# Mutating a minibinder against a Dyella CdiI protein

Our target was a CdiI immunity protein domain-containing protein from Dyella.

Target sequence: MGRLDQFFGGYFHQDWSEDDSSWQAVVWRYRADGMGAEAGLVAEEIVQLINRNPDDDSLAAKLNQLGCFYWPGAKDLYRAWLFEVADALR

Starting minibinder: SIKKYVRRQVERYIRKIDRDPTVSAADKEYQRRLLEEIARRVERLPPGENNFIADVIYLIEKAYREFRQGKISISEYLAALEEIVAALPQ

In silico complex, binder last:
Amino acid sequence: MGRLDQFFGGYFHQDWSEDDSSWQAVVWRYRADGMGAEAGLVAEEIVQLINRNPDDDSLAAKLNQLGCFYWPGAKDLYRAWLFEVADALR
Amino acid sequence: SIKKYVRRQVERYIRKIDRDPTVSAADKEYQRRLLEEIARRVERLPPGENNFIADVIYLIEKAYREFRQGKISISEYLAALEEIVAALPQ
Repeated sequence: MGRLDQFFGGYFHQDWSEDDSSWQAVVWRYRADGMGAEAGLVAEEIVQLINRNPDDDSLAAKLNQLGCFYWPGAKDLYRAWLFEVADALR
Repeated sequence: SIKKYVRRQVERYIRKIDRDPTVSAADKEYQRRLLEEIARRVERLPPGENNFIADVIYLIEKAYREFRQGKISISEYLAALEEIVAALPQ
């Protein structure tokens, strides 16, 4: 089980909005929970995920496979969102 | 702390199963006992176990999600929780 499974599946799970009011709050809490040492590595893996999935459909499918229930409003918005998440983790 | 996040997840899944009319009273009680034991064992872990605790969160979420999607039975869900308890030190 990898870092992206932990991050997306554990923190952006089906009911993530019961725990946090925004994705920015999720990222803040992930770091505040004591995952700060992992956060930079997660950010690196997110960038690798983006690069390995240049097609929007494949990127969305991979996020679904990881257990991510965050929806940015359209599949073509995931890429920009993931860069923002990576920046916030750093 | 990530230990508090585990407790919150445990409480959420207890509520969700308790509200599920398709689950027997015996299975609801057993699930509650397993999830409470997971929370107790996580709370007793020494400092520095955040990555392992993040795994525990993901595994609970994955098991619950697969049960809700009909991919596994209630018995298989409970067996997954038993495995998580077994992986945590006494």

Every structure here is a computed model, and every binding outcome is a prediction from those models rather than a measurement.

## Trial 1: Y5H

Y5H left the binder's predicted hold looser than that of the template, our name for the best design so far. In binder helix 1, Y5 had hydrogen-bonded to the target's G10 backbone and H13 while resting against Y11 and R29. Of those contacts, histidine kept only Y11, probably because it lacks the reach of tyrosine's hydroxyl.

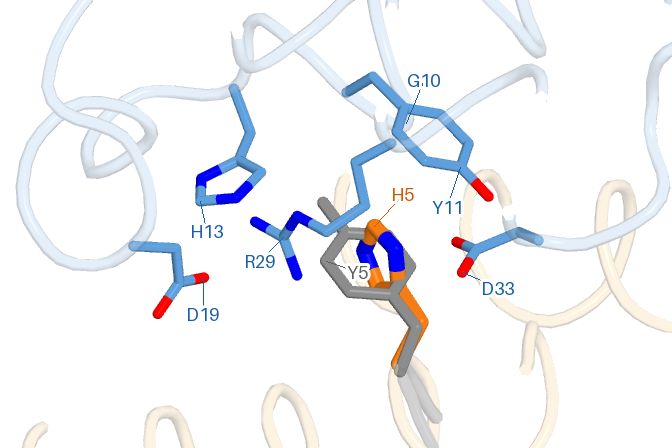
Y5H near target G10, Y11, H13 and R29, with the old side chain gray, the new one orange and target residues blue. Throughout, dashed lines are the polar contacts of just the one model drawn; the description keeps to bonds found in a majority of the models.

## Trial 2: Q9R

What happened with Q9R was that predicted binding went down. One turn along helix 1, Q9 had made hydrogen bonds to target H13 and D19. Arginine bonded to the target's G10 backbone instead and simply leaned on H13. It formed no salt bridge with D19, so the compact amide seems to have been better placed.

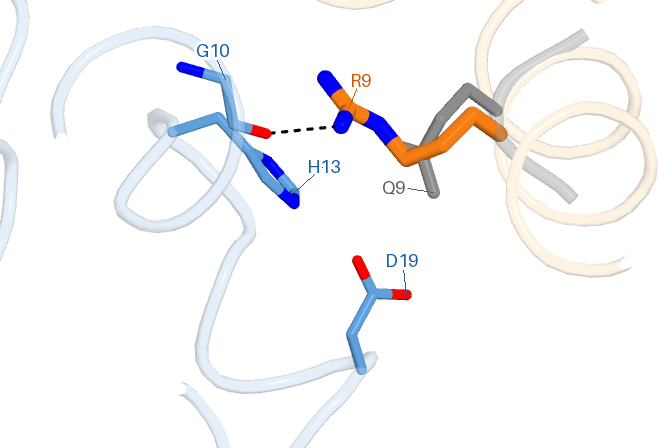
Q9R with target G10, H13 and D19.

## Trial 3: Q9Y

For modelled binding, Q9Y was very harmful. Tyrosine gave up both of glutamine's hydrogen bonds and only grazed target G10, H13 and D19. The binder's Y5 also lost its contacts with target G10 and Y11, which suggests that a bulky ring here disturbed its neighbour.

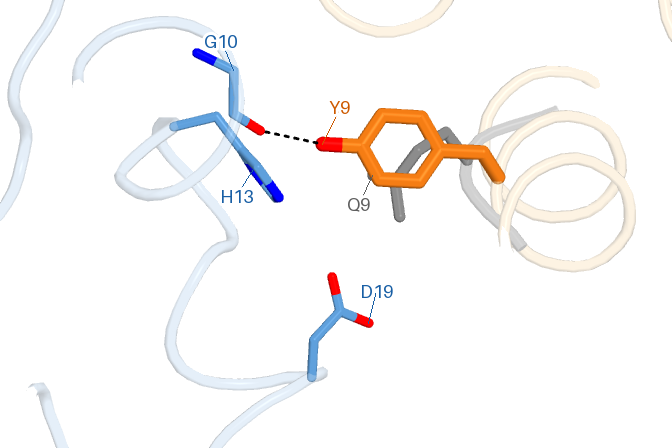
Q9Y beside target G10, H13 and D19.

## Trial 4: A54N

Moving to binder helix 3, variant A54N showed a large loss in predicted affinity. A54 had nestled against target Q6 and M35. The variant could not be placed reliably on the target, so we have no new contacts to inspect. A reasonable guess is that the space suited a methyl group but not a larger, polar amide.

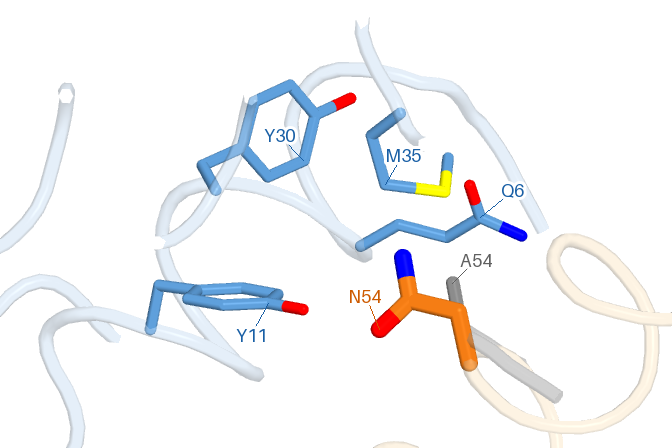
A54N among target Q6, Y11, Y30 and M35.

## Trial 5: R12K

Computed binding after R12K was far worse than the template's. R12, in helix 1, had lain against target D15 and formed a salt bridge with D19. Lysine kept the first contact but lost the bridge, and binder Q9 lost its bond to target H13. Charge alone was apparently insufficient without arginine's longer reach and broad guanidinium group.

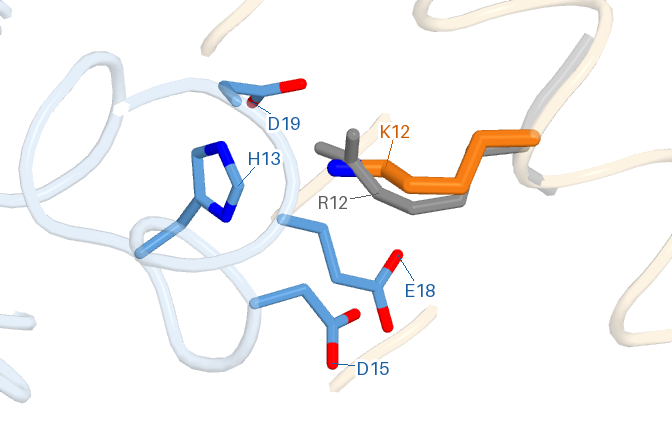
R12K with target H13, D15, E18 and D19.

## Trial 6: D55R

D55R left the predicted hold much looser. In helix 3, D55 had touched target M1 and hydrogen-bonded to Q6. With arginine, no trustworthy bound arrangement emerged. The mutation both enlarged the side chain and reversed its charge, and we can't separate those effects.

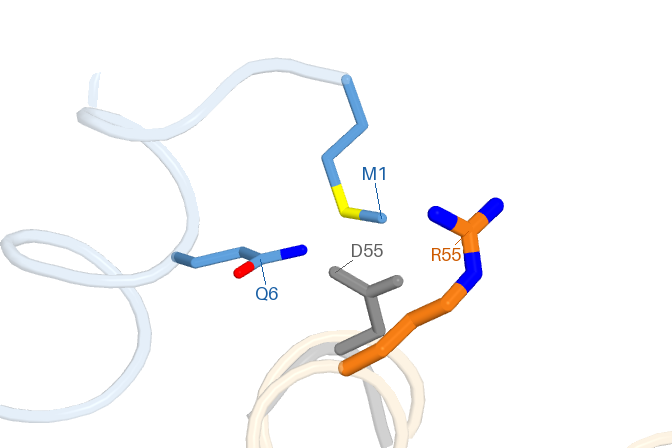
D55R next to target M1 and Q6.

## Trial 7: D55A

With D55A, computed binding went down sharply. Alanine still touched target M1 but could not hydrogen-bond to Q6. The binder's N51 lost its bonds to Q6 too, and R12 lost its bridge to target D19. So aspartate may have been organizing a small polar network around Q6.

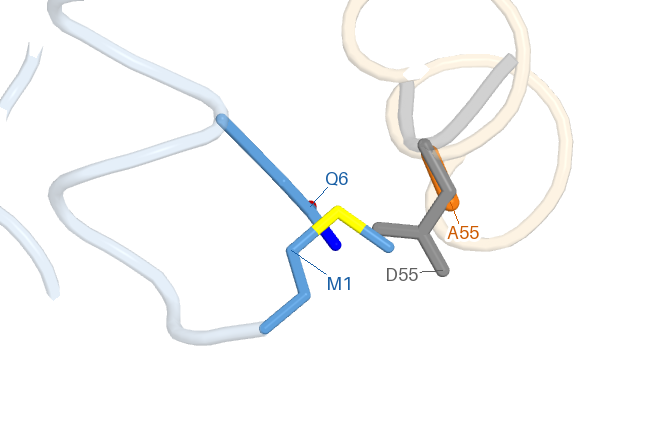
D55A with target M1 and Q6.

## Trial 8: N50S

For predicted binding, N50S was beneficial, and the variant became the template. At the start of helix 3, N50 had hydrogen-bonded to the backbone of target G34. Serine stayed against G34 but bonded to the D33 backbone, while contact with target M35 passed from binder I2 to N51. The short hydroxyl side chain may have fitted this loop edge more comfortably.

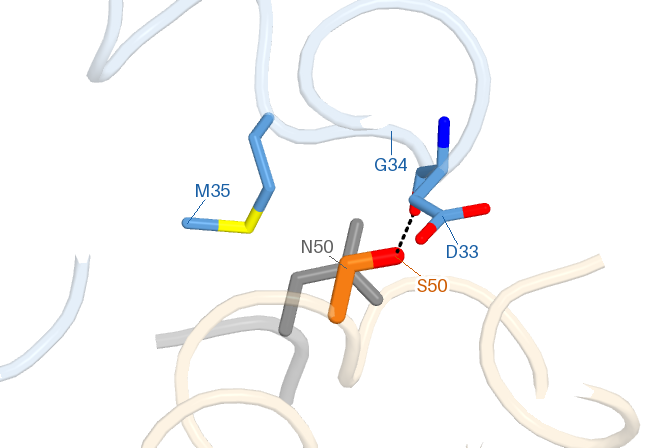
N50S beside target D33, G34 and M35.

## Trial 9: K16Q

Variant K16Q showed a steep loss in expected affinity. In the template, K16 of helix 1 formed a salt bridge with target D15. Glutamine is polar but neutral and cannot make such a bridge. The variant's position on the target was uncertain, but the result suggests that this acidic patch favored a positive partner.

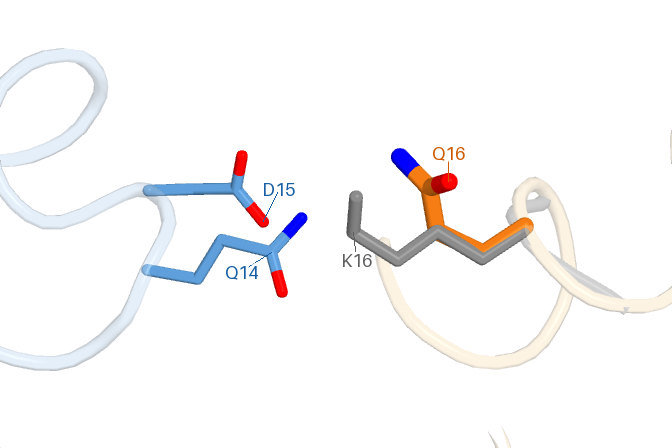
K16Q, laid onto the earlier design's pose, with target Q14 and D15.

## Trial 10: D55N

Modelled binding after D55N was worse than the template's. Asparagine preserved both the contact with target M1 and the hydrogen bond to Q6, so local contacts don't explain the drop. Farther away, binder R12 traded its salt bridges with target E18 and D19 for a bond to H13, and R65 left target F69. Having now seen three replacements, we can infer that both aspartate's shape and its charge mattered.

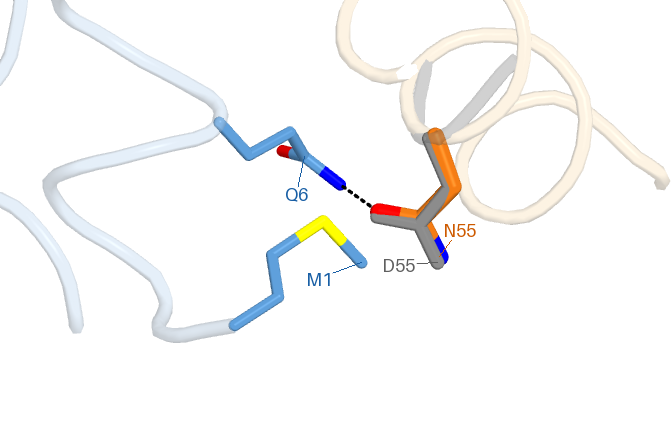
D55N against target M1 and Q6.

## Trial 11: S1H

S1H left the computed hold far looser. At the binder's N-terminus, serine had only brushed target D33, and histidine merely brushed A32 and D33. That hardly accounts for such a drop. Binder R12 again exchanged its salt bridges for a bond to target H13, though the link to this distant mutation is unclear.

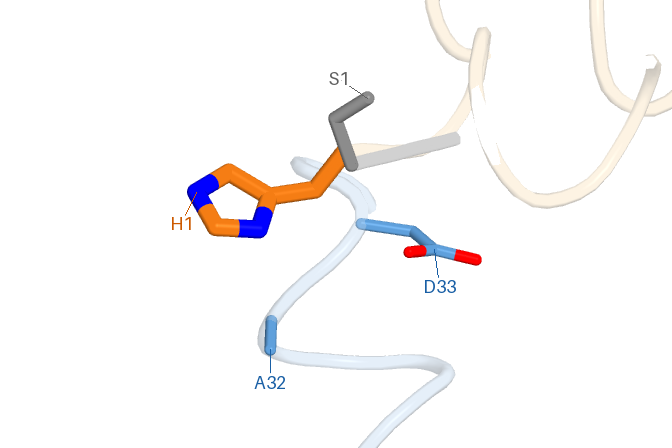
S1H near target A32 and D33.

## Trial 12: S50D

What happened with S50D was that predicted binding fell steeply. Aspartate still touched target G34 but lost serine's hydrogen bond to the D33 backbone. Unlike serine or asparagine, its side chain cannot normally donate a hydrogen bond, and its charge may have been unwelcome near D33. Binder R12 also lost both salt bridges.

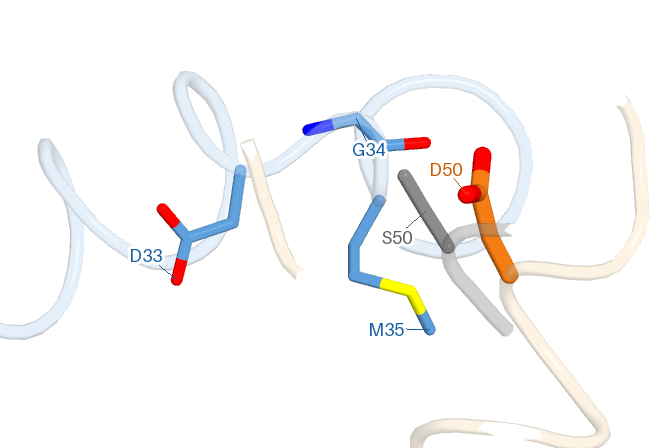
S50D with target D33, G34 and M35.

## Trial 13: Y58L

For computed binding, Y58L was harmful. In helix 3, Y58 had covered target M1, D5, Q6 and G9, and leucine touched the same residues. Perhaps a flat ring covered that surface better, though the local contacts don't establish it. Elsewhere, binder R12 lost its salt bridges and I2 its backbone hydrogen bond to target D33.

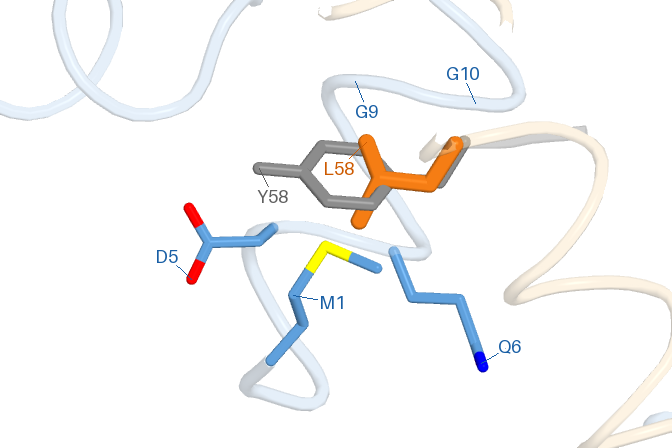
Y58L over target M1, D5, Q6, G9 and G10.

## Trial 14: Y5L

Variant Y5L showed a large loss in modelled affinity. Leucine kept tyrosine's contact with target Y11, but lost D19, R29 and the hydrogen bond to the G10 backbone. Binder Q9 lost its hydrogen bonds too, and new ones from Y58 and E61 in helix 3 did not compensate. As with histidine, touching Y11 seemed insufficient without a long ring tipped by a hydroxyl.

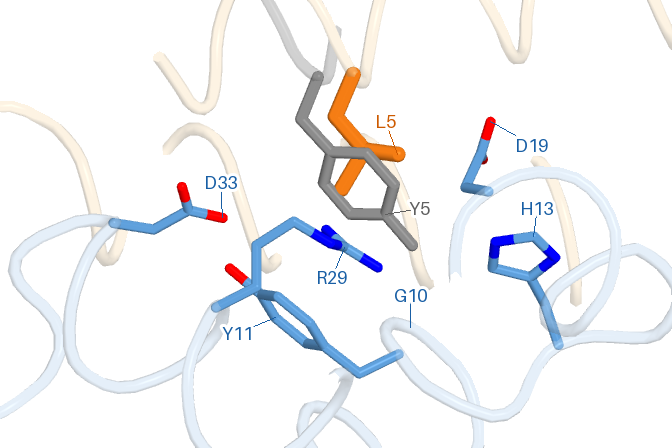
Y5L among target G10, Y11, H13, D19 and R29.

## Trial 15: N51M

Predicted binding after N51M was much worse than the template's. Early in helix 3, N51 had bonded to target Q6 through both its backbone and its side chain. Methionine kept the backbone bond and the contacts with target M35 and E38, but had no amide for the side-chain bond. That loss plausibly contributed, although binder R12's salt bridges and Y58's contact with target G9 also disappeared.

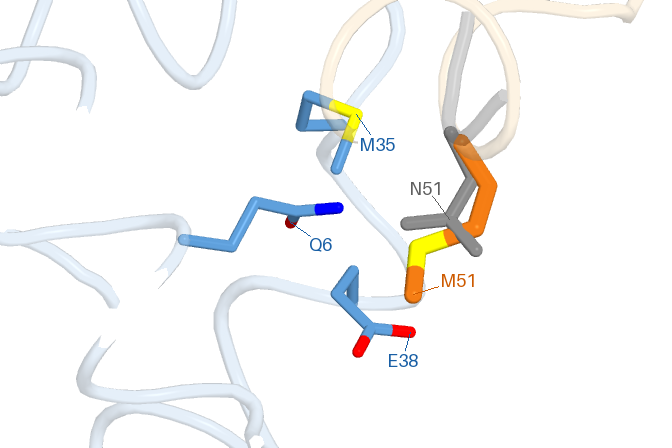
N51M with target Q6, M35 and E38.

## Trial 16: R12H

R12H left the expected hold far looser. The template's arginine lay against target D15 and bridged to E18 and D19, whereas the histidine variant had no dependable placement. Histidine is shorter and mostly uncharged at neutral pH. Together with the lysine result, this suggests that the position needed both charge and arginine's geometry.

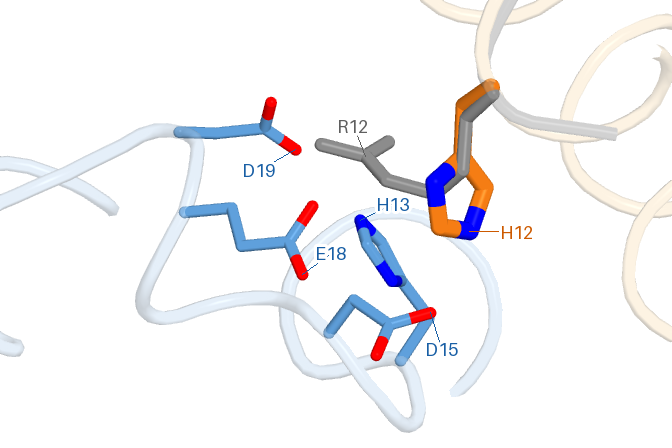
R12H, laid onto the earlier design's pose, with target H13, D15, E18 and D19.

## Trial 17: Y13R

With Y13R, predicted binding went up, and this variant became the template, carrying N50S with it. The binder's Y13, in helix 1, had scarcely reached the target's H13. Arginine hydrogen-bonded to that histidine and formed a salt bridge with target D15, while binder K16 gained a bridge to E18. Fuller pairing with the acidic patch probably outweighed the losses, which included binder Q9's bond to target D19.

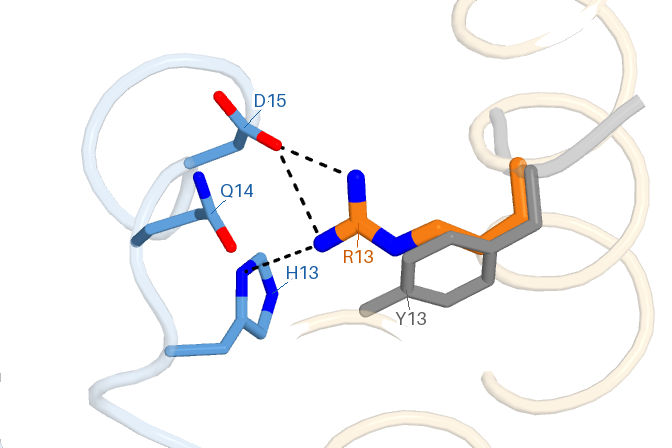
Y13R beside target H13, Q14 and D15.

## Trial 18: R68K

For modelled binding, R68K was essentially inconsequential, so we kept the template. Late in helix 3, arginine and lysine alike only skimmed target Q14. Binder Y58 gained a contact with target Q6, to little apparent effect. Unlike R12, this arginine had no salt bridge to the target to lose, which may explain the tolerance.

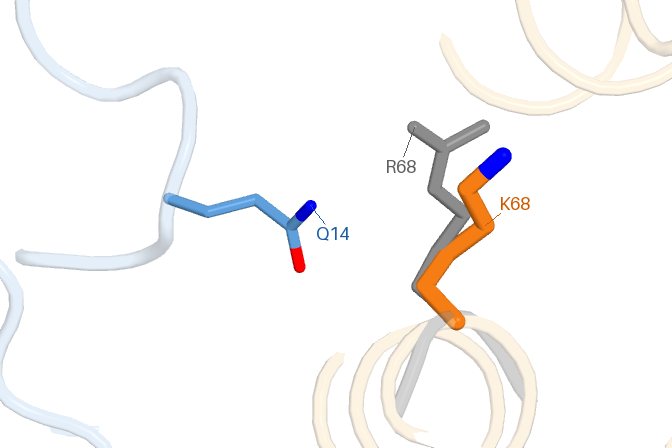
R68K near target Q14.

## Trial 19: E61R

Variant E61R showed a large loss in predicted affinity. E61, in helix 3, had rested against target H13. Arginine kept that contact and added a hydrogen bond to H13 and a salt bridge to target D15, but binder Q9 lost its grip on H13. The new arginine may have competed for residues that helix 1 already engaged, so extra contacts need not mean a better design.

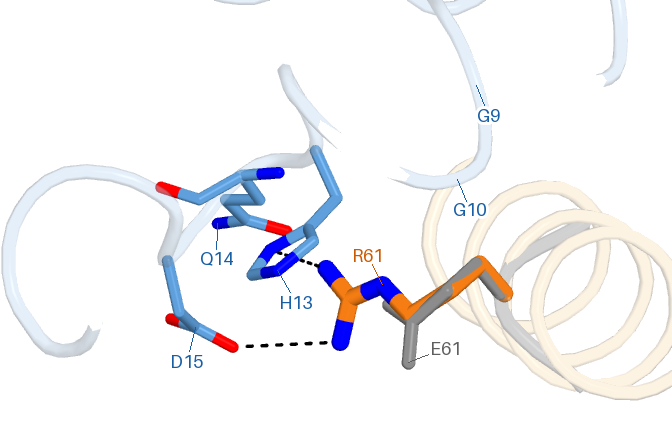
E61R with target G9, G10, H13, Q14 and D15.

## The overall best design

The best design was N50S+Y13R. It was predicted to bind far better than the starting minibinder, with a confidently modelled interface.

Final sequence: SIKKYVRRQVERRIRKIDRDPTVSAADKEYQRRLLEEIARRVERLPPGESNFIADVIYLIEKAYREFRQGKISISEYLAALEEIVAALPQ

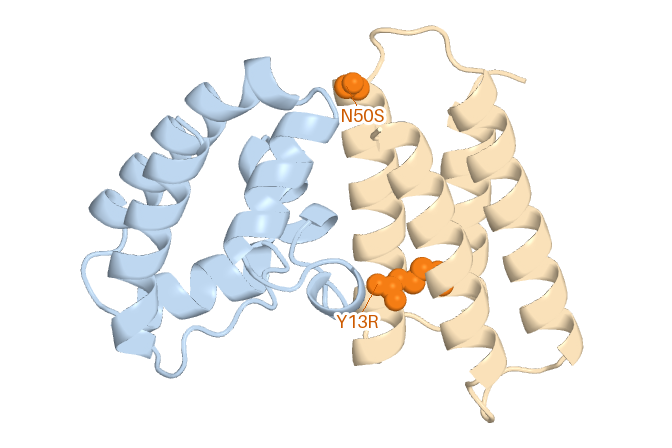
The final complex, with the target pale blue, the binder pale orange and the side chains changed by N50S+Y13R as orange spheres.

## What this target wants from a binder

On binder helix 1, the predictions favor positive side chains facing the target's acidic D15, E18 and D19: arginine at 12 and 13, and lysine at 16. Beside them, they favor tyrosine at 5, reaching the target's G10 backbone, and glutamine at 9, bonding to target H13.

On helix 3, they favor asparagine at 51 and aspartate at 55 to hydrogen-bond with target Q6, a small alanine at 54, and tyrosine at 58 over target M1, D5 and G9. Serine is preferred at 50, although its contacts with the target did not persist in the final model. Position 68 accepts arginine or lysine.

The predictions argue against larger side chains at 9 and 54, shorter ones at 5 and 12, a neutral residue at 16, aspartate at 50 and, for unclear reasons, histidine at 1. They also discourage adding positive charge indiscriminately: arginine helped at 13, where it replaced a nearly idle side chain, but hurt at 9, 55 and 61, where the original residue already engaged the target.